Biochemist: The target is a 3'-5' exonuclease from Acinetobacter baumannii, possibly one domain of it: YEYDIPFAKRYLIDKGLIPAEGDEELTMLAFAIATLYHEGEEFGTGPILMISYADGSEARVITWKKIDLPYVDVVSTEKEMIKRFLRVVREKDPDVLITYNGDNFDFAYLKKRSEELGIKFTLGRDGSEPKIQRMGDRFAVEVKGRIHFDLY

The starting minibinder is: NDVKDNIKKIIDDFFDAKDKFQKDLKKAKDNGDADDAFEKFEKKFEKFVDEFAKEFKKADDDEEQLFVIALLNKLKVAYYAFNLKFRIFKLR

The predicted pose of the binder on its target:
């Protein structure tokens, strides 16, 4: 990914989507969860198996399942997995969080699992939890101090 | 076994598609060339996800299932991060 960034950055500058001079490149973090949830089950009752993330220079998976792969970080419990993910977000401090259908799934599922496990799911730059808001017939998720970009 | 061997081939094909995409971007002279390169790569990624789903259904045990899920989940987020750069590229 990194060795292609100069071409993409140049193109974005030429299109006027980011400034050419004195600019701060926006940092980003994509994430996703893996669950065995099926329609017809009560939402958030099964554990999250894995949380994956990517920032353009690396892509990794956090899980409490035993998997011997170089990009997998194994932790002891689902609770420790969520805590590890929160630490990753704090340390990388992304300007943009990227999800696919996270407005309707990933954030709500993570919030529900965190509540059951006794964790505050604090993604905001101010230490706040994500706000899931009803916007007509859809949901939108706000993370304080960051941009949530849902690719859906 | 067959699932792991098939996953290896699917990954090799996807890296070939990624290399092709990078070459196409280096050669791109305008937004139309760049859009075409992204569209071709997106279709390859969609096929890649479908092929992974087929291998998950073939997996005989929990270890194979976990291997397929972990790798797919990693590659999805890598693609999502890359996809945002493309969408920013298309915004005015």
């Amino acid at each position: 990914y990194e060795y292609d960034i100069p071409f993409a950055k140049r193109y974005l500058i030429d299109k006027g989507l980011i400034p050419a001079e004195g600019d701060e490149e926006l940092t980003m973090l994509a994430f996703a969860i893996a669950t065995l949830y099926h329609e017809g089950e009560e939402f958030g009752t099964g554990p999250i198996l894995m949380i994956s993330y990517a920032d353009g220079s690396e892509a990794r998976v956090i899980t409490w399942k035993k998997i011997d792969l170089p990009y997998v970080d194994v932790v002891s419990t689902e609770k420790e997995m969520i805590k590890r993910f929160l630490r990753v977000v704090r340390e990388k401090d992304p300007d943009v969080l990227i999800t696919y259908n996270g407005d309707n799934f990933d954030f709500a599922y993570l919030k529900k699992r965190s509540e059951e496990l006794g964790i505050k799911f604090t993604l905001g730059r101010d230490g706040s939890e994500p706000k899931i808001q009803r916007m007509g017939d859809r949901f939108a998720v706000e993370v304080k101090g960051r941009i949530h970009f849902d690719l859906y | 076994n067959d699932v792991k061997d098939n996953i290896k081939k699917i990954i090799d094909d996807f890296f070939d598609a990624k290399d092709k995409f990078q070459k196409d971007l280096k050669k791109a002279k305008d937004n139309g060339d760049a859009d075409d390169a992204f569209e071709k790569f997106e279709k390859k990624f969609e096929k890649f996800v479908d092929e992974f789903a087929k291998e998950f259904k073939k997996a005989d045990d929990d270890e194979e299932q976990l291997f397929v899920i972990a790798l797919l989940n990693k590659l999805k987020v890598a693609y999502y991060a890359f996809n945002l750069k493309f969408r920013i590229f298309k915004l005015r």

Structural biologist: All structures and binding changes here are computational predictions, not measurements.

Biochemist: What does Asn73→Arg/Lys74→Phe/Phe89→Trp do to the binder?

Structural biologist: It is predicted to destabilize the complex severely. In the binder's third helix, Asn73 makes a backbone hydrogen bond with target Ser52, and Lys74 lies against target Ala59 and Tyr71; Phe89 has no steady partner. The variant cannot be placed reliably, perhaps because bulkier side chains crowd the target's strands.

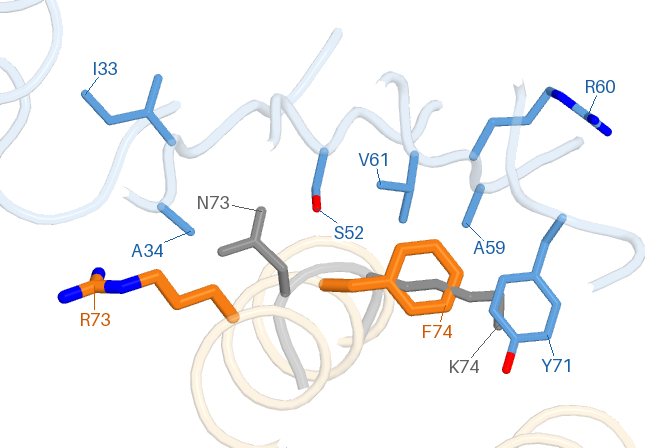
Lys74→Phe and Asn73→Arg near target Ser52, Ala59 and Tyr71, with old side chains gray, new ones orange and target residues blue. In every panel, a dashed line is a polar contact in that particular model; the text counts only contacts that most of the models share.

Biochemist: And Gln22→Arg/Val77→Phe?

Structural biologist: Strong destabilization is predicted, with no dependable binding geometry. Gln22, in the binder's first helix, hydrogen-bonds to target Tyr3. Binder Val77 nestles against two target stretches, Ala30 to Ala32 and Ser52 to Ala54, where an aromatic ring probably lacks room.

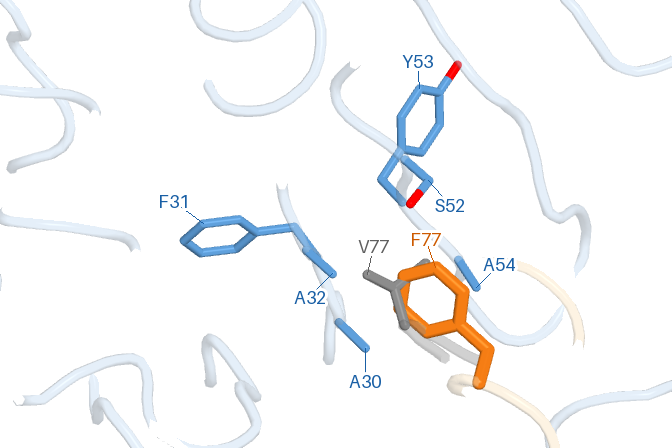
Val77→Phe beside target Ala30, Phe31, Ser52 and Ala54.

Biochemist: How does Lys18→Glu/Arg87→Ile fare?

Structural biologist: The pair is predicted to destabilize the complex. Binder Lys18 touches target Tyr1, while binder Arg87 meets target Phe149 and hydrogen-bonds to the Leu151 backbone. Isoleucine's side chain cannot make that bond, but the variant's placement is too uncertain to blame either mutation.

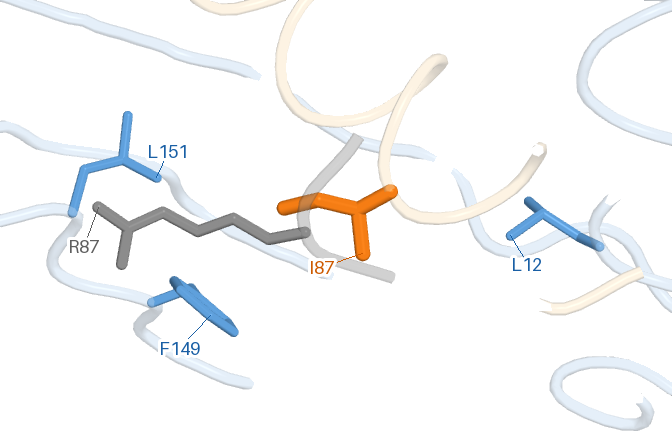
Arg87→Ile, overlaid on the earlier pose, near target Phe149 and Leu151.

Biochemist: What about Leu66→Val/Leu84→Ile?

Structural biologist: Predicted stability is essentially unchanged, so the starting design stays. Although the binder shifts, its residue 66 keeps target Met50, Lys65 and Ile67, and its residue 84 keeps target Met28, Ile98 and Phe149. Both patches seem to accept similar aliphatic side chains.

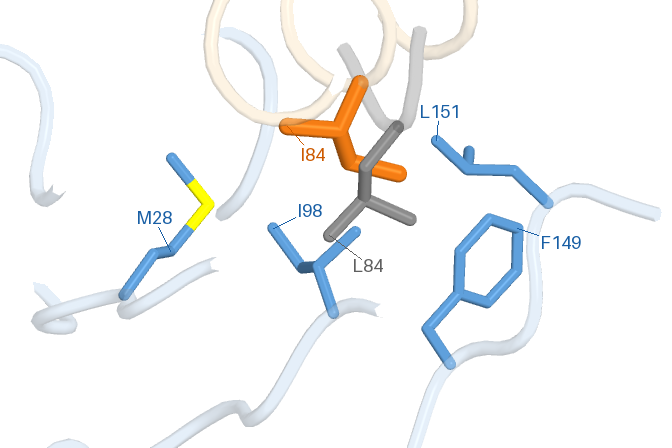
Leu84→Ile near target Met28, Ile98 and Phe149, with the old binder overlaid on the new pose.

Biochemist: What happens with Ala81→Val?

Structural biologist: It is predicted to stabilize the complex greatly, giving the best design so far. Alanine only grazes the target, whereas valine settles against target Ala54 and Asp55. The binder repositions, and its Tyr80 gains target Ala30. The extra methyl groups probably fill underused space.

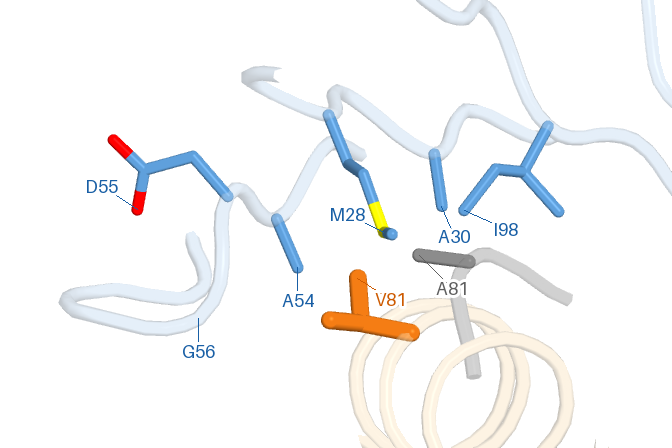
Ala81→Val beside target Ala54, Asp55 and Gly56.

Biochemist: With Val81 in place, what does Ala78→Trp/Arg87→Ala do?

Structural biologist: The prediction is neutral, and neither is kept. The binder shifts, but its Trp78 merely brushes target Ala54 and Ala59, as alanine does. Binder Arg87 by now only skims target Phe149 and Leu151, so shortening it probably costs little.

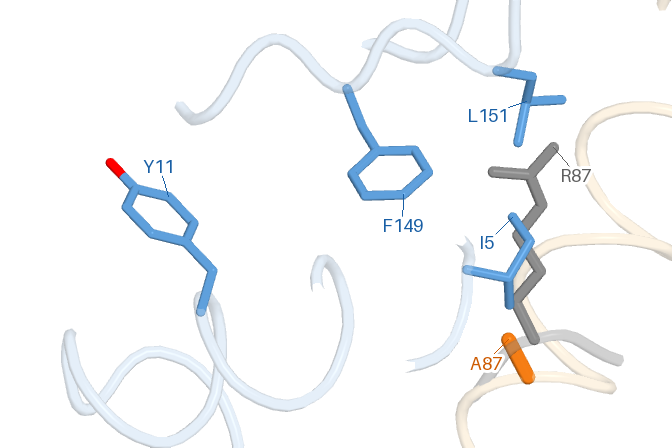
Arg87→Ala near target Phe149 and Leu151.

Biochemist: And Leu71→Phe/Asn83→Asp/Arg87→Leu?

Structural biologist: These are predicted to destabilize the complex sharply. As the binder moves, its residue 83 loosens from target Leu151, and its Leu87 only grazes target Leu12. Binder Phe71, like the leucine, hardly reaches target Tyr71. A negative charge beside hydrophobic Leu151 may be costly, though this step cannot isolate that.

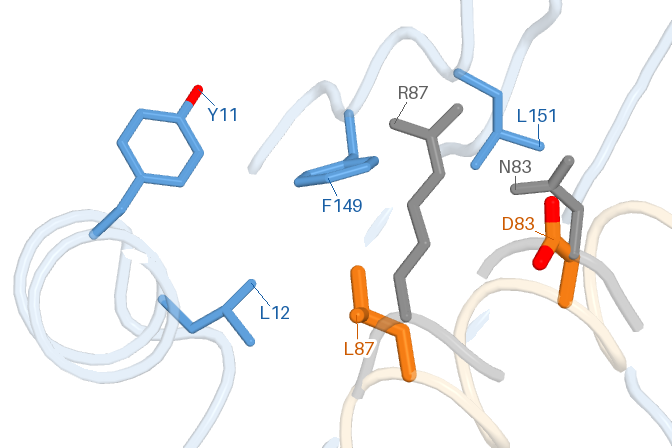
Arg87→Leu and Asn83→Asp near target Leu12, Phe149 and Leu151.

Biochemist: What comes of Tyr80→Trp/Phe82→Met/Ile88→Asn?

Structural biologist: Together they are predicted to stabilize the complex, and all carry forward. Binder Trp80 keeps tyrosine's target partners, Ala30, Tyr100 and Leu151, and adds Ala32 and Thr99, suggesting that the broader ring covers this surface better. Binder Asn88 meets target Ile5, and binder Met82 brushes target Gly56. The pose shifts too, with binder Lys74 hydrogen-bonding to the target's Ala59 backbone, so the credit cannot be divided.

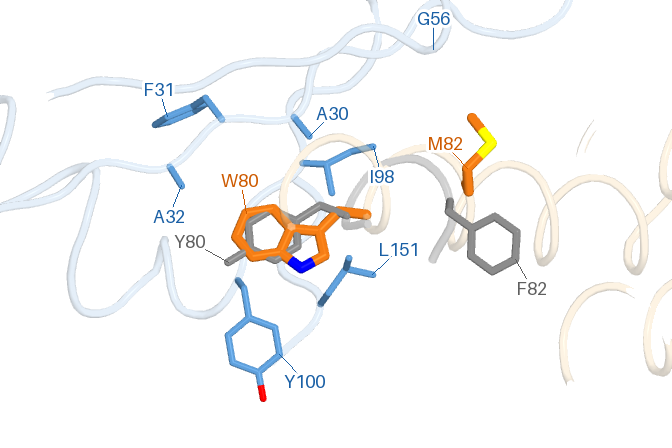
Tyr80→Trp and Phe82→Met near target Ala30, Ala32, Gly56 and Tyr100.

Biochemist: How about Ala70→Arg/Lys74→Tyr/Val77→Ile?

Structural biologist: A large destabilization is predicted, and no convincing placement emerges. Binder Ala70 rests on target Met50, binder Lys74 on target Ala59 and Tyr71, and binder Val77 on the target's strands. Enlarging them together may hold the helix away from that surface.

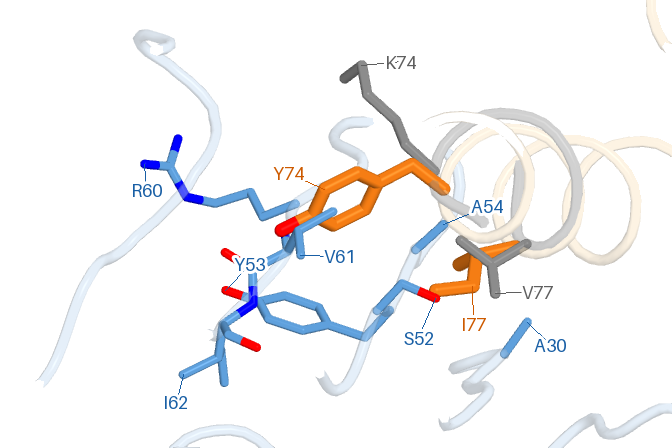
Lys74→Tyr and Val77→Ile, overlaid on the earlier pose, near target Ser52, Ala54 and Val61.

Biochemist: What does Leu91→Ala do?

Structural biologist: Predicted stability holds level, and leucine stays. Near the binder's end, it touches target Asp4, Ile5 and Pro6, while alanine retains only Pro6. These peripheral contacts apparently contribute little.

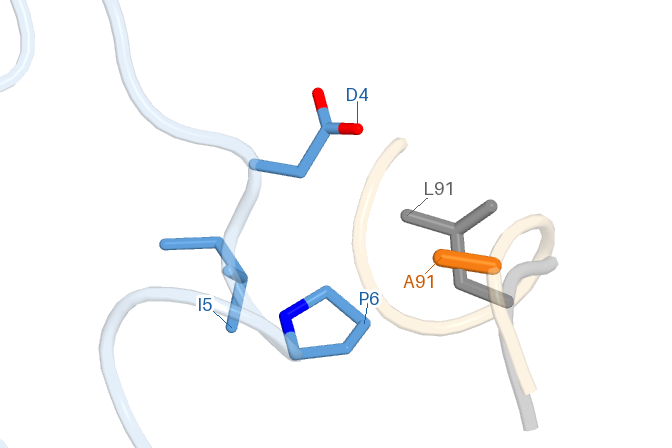
Leu91→Ala beside target Asp4, Ile5 and Pro6.

Biochemist: And Leu71→Ala/Val77→Thr?

Structural biologist: This pair is predicted to stabilize the complex and joins the best design so far. Binder Thr77, similar to valine in shape, keeps its target partners except Ala32. Binder Ala71 gives up target Leu69 and only skims Tyr71, which binder Ile11 now reaches. Binder Leu66 also regains target Ile67. Trimming the leucine may let neighbors settle, but the contacts do not clearly explain the gain.

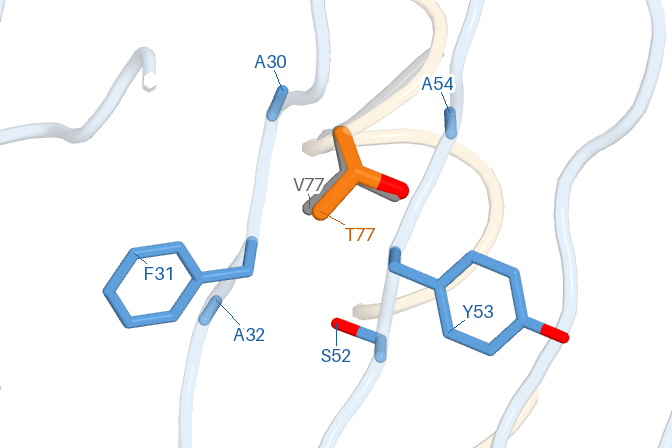
Val77→Thr beside target Ala30, Phe31, Ser52 and Ala54.

Biochemist: What about Asp36→Glu/Arg87→Leu?

Structural biologist: No appreciable change is predicted, so neither is adopted. Residue 36, in the binder's second helix, has no steady target contact either way. Binder Leu87 meets target Phe149 as arginine does, suggesting that this contact needs no charge.

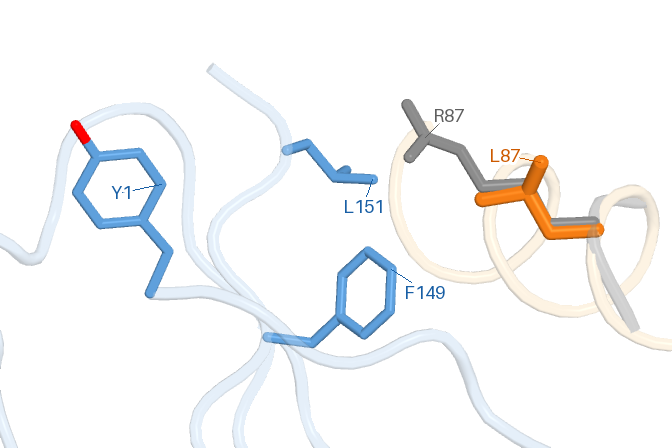
Arg87→Leu near target Phe149 and Leu151.

Biochemist: How does Asn1→Asp/Asp30→His/Leu84→Ser turn out?

Structural biologist: It is predicted to destabilize the complex. Binder loop residues 1 and 30 make no steady target contact, which points toward residue 84. There serine keeps target Ile98 and Phe149 but loses Ile5 and Met28. The binder shifts, and its residues 80, 83 and 88 also lose contacts. A small polar side chain probably underfills this hydrophobic patch.

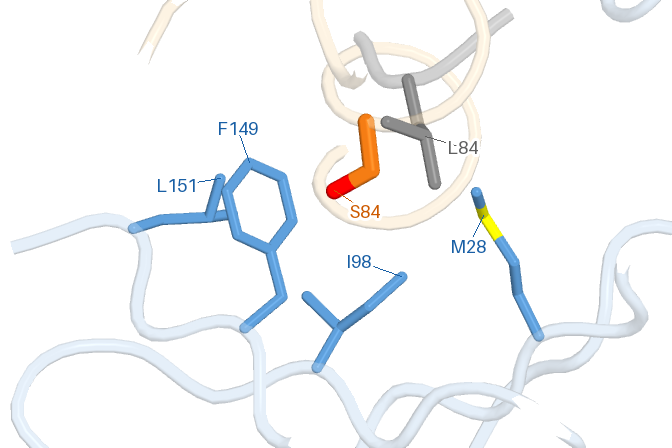
Leu84→Ser near target Met28, Ile98 and Phe149, with the old binder overlaid on the new pose.

Biochemist: And Phe52→Leu/Lys74→Ile/Arg87→Leu?

Structural biologist: The complex is predicted to be about as stable, and none is retained. Binder Ile74 trades target Tyr71 and the Ala59 hydrogen bond for contact with Val61. Binder Lys4 gains a salt bridge to target Asp68, but binder Asn73 loses its bond with target Ser52. Binder Leu87 leaves target Phe149, and binder residue 52 stays outside the interface. Gains and losses may cancel.

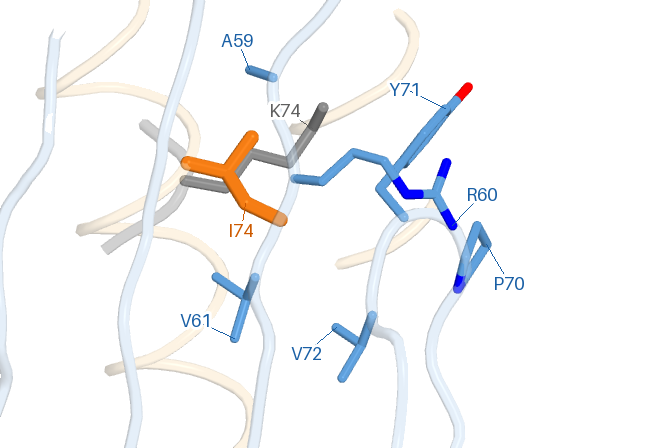
Lys74→Ile near target Ala59, Val61 and Tyr71.

Biochemist: What does Arg87→Gln/Leu91→Phe bring?

Structural biologist: It leaves predicted stability much the same and is set aside. Binder Gln87 still meets target Phe149, while binder Phe91 only brushes target Glu2, Asp4 and Pro6. The ring seems to find no pocket.

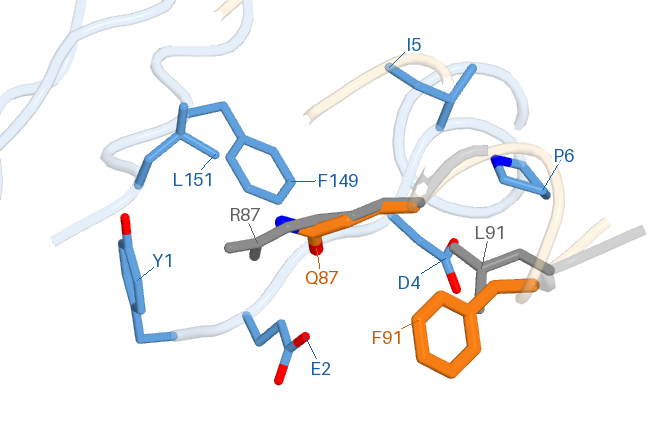
Leu91→Phe and Arg87→Gln near target Asp4, Pro6 and Phe149.

Biochemist: And Lys74→Ile alone?

Structural biologist: Its predicted effect is negligible, so lysine stays. Isoleucine contacts target Ala59, Val61 and Tyr71, and the binder's first helix gains contacts. These may offset the lost hydrogen bonds with target Ala59 and Ser52.

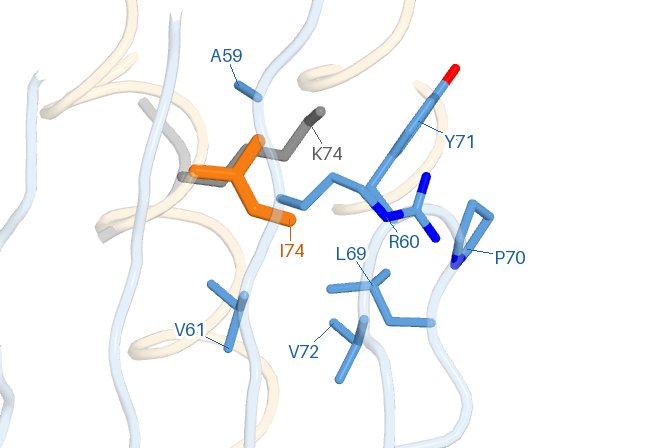
Lys74→Ile beside target Ala59, Val61 and Tyr71.

Biochemist: What about Leu66→Ile/Ala70→Arg?

Structural biologist: They are predicted to destabilize the complex heavily, leaving its geometry unresolved. Binder Leu66 contacts target Met50, Lys65 and Ile67, and binder Ala70 sits against target Met50 and Val61. Arginine is the likelier cause, since both variants carrying it there fare badly, whereas position 66 tolerates valine.

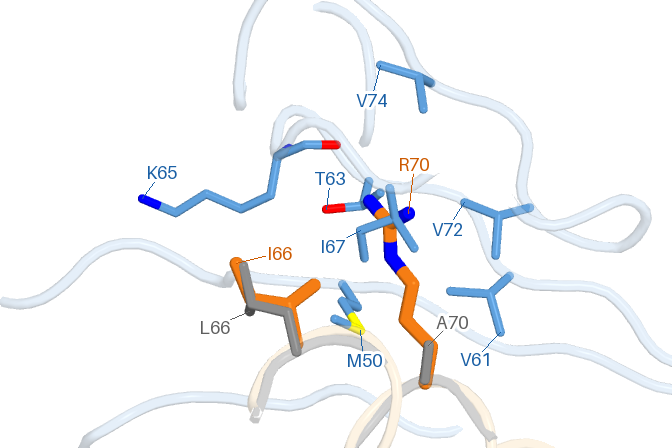
Ala70→Arg and Leu66→Ile, overlaid on the earlier pose, near target Met50, Val61 and Ile67.

Biochemist: Which design is best overall?

Structural biologist: The one carrying Leu71→Ala/Val77→Thr/Tyr80→Trp/Ala81→Val/Phe82→Met/Ile88→Asn, predicted to form a far more stable complex than the start, with a confidently modelled interface: NDVKDNIKKIIDDFFDAKDKFQKDLKKAKDNGDADDAFEKFEKKFEKFVDEFAKEFKKADDDEEQLFVIAALNKLKTAYWVMNLKFRNFKLR

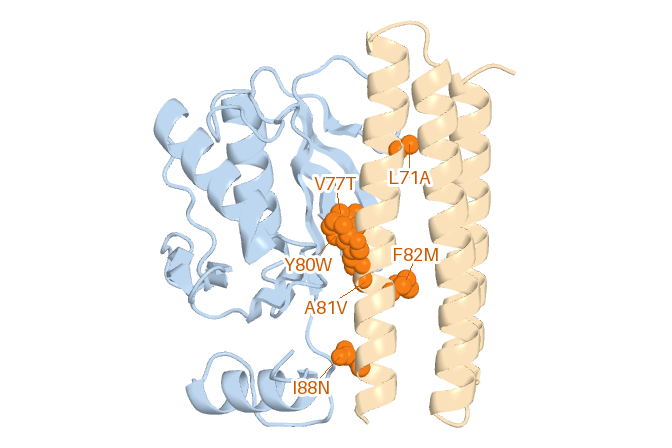
The final complex, with the target pale blue, the binder pale orange and mutated side chains as orange spheres.

Biochemist: What does this target want from a binder?

Structural biologist: The predictions favor a helix lying closely along its strands. On the binder, that means an aliphatic residue at 66, alanine at 70 against target Met50, and compact threonine or valine at 77. Valine at 81, against target Ala54 and Asp55, has the clearest individual support. Tryptophan suits 80, beside target Tyr100, and leucine or isoleucine suits 84, beside target Met28, Ile98 and Phe149. Position 74 accepts lysine or isoleucine, while 87 and 91 are fairly permissive.

The predictions disfavor arginine at 70 or 73, aromatics at 74 or 77, aspartate at 83 and serine at 84, though each appears only alongside other mutations.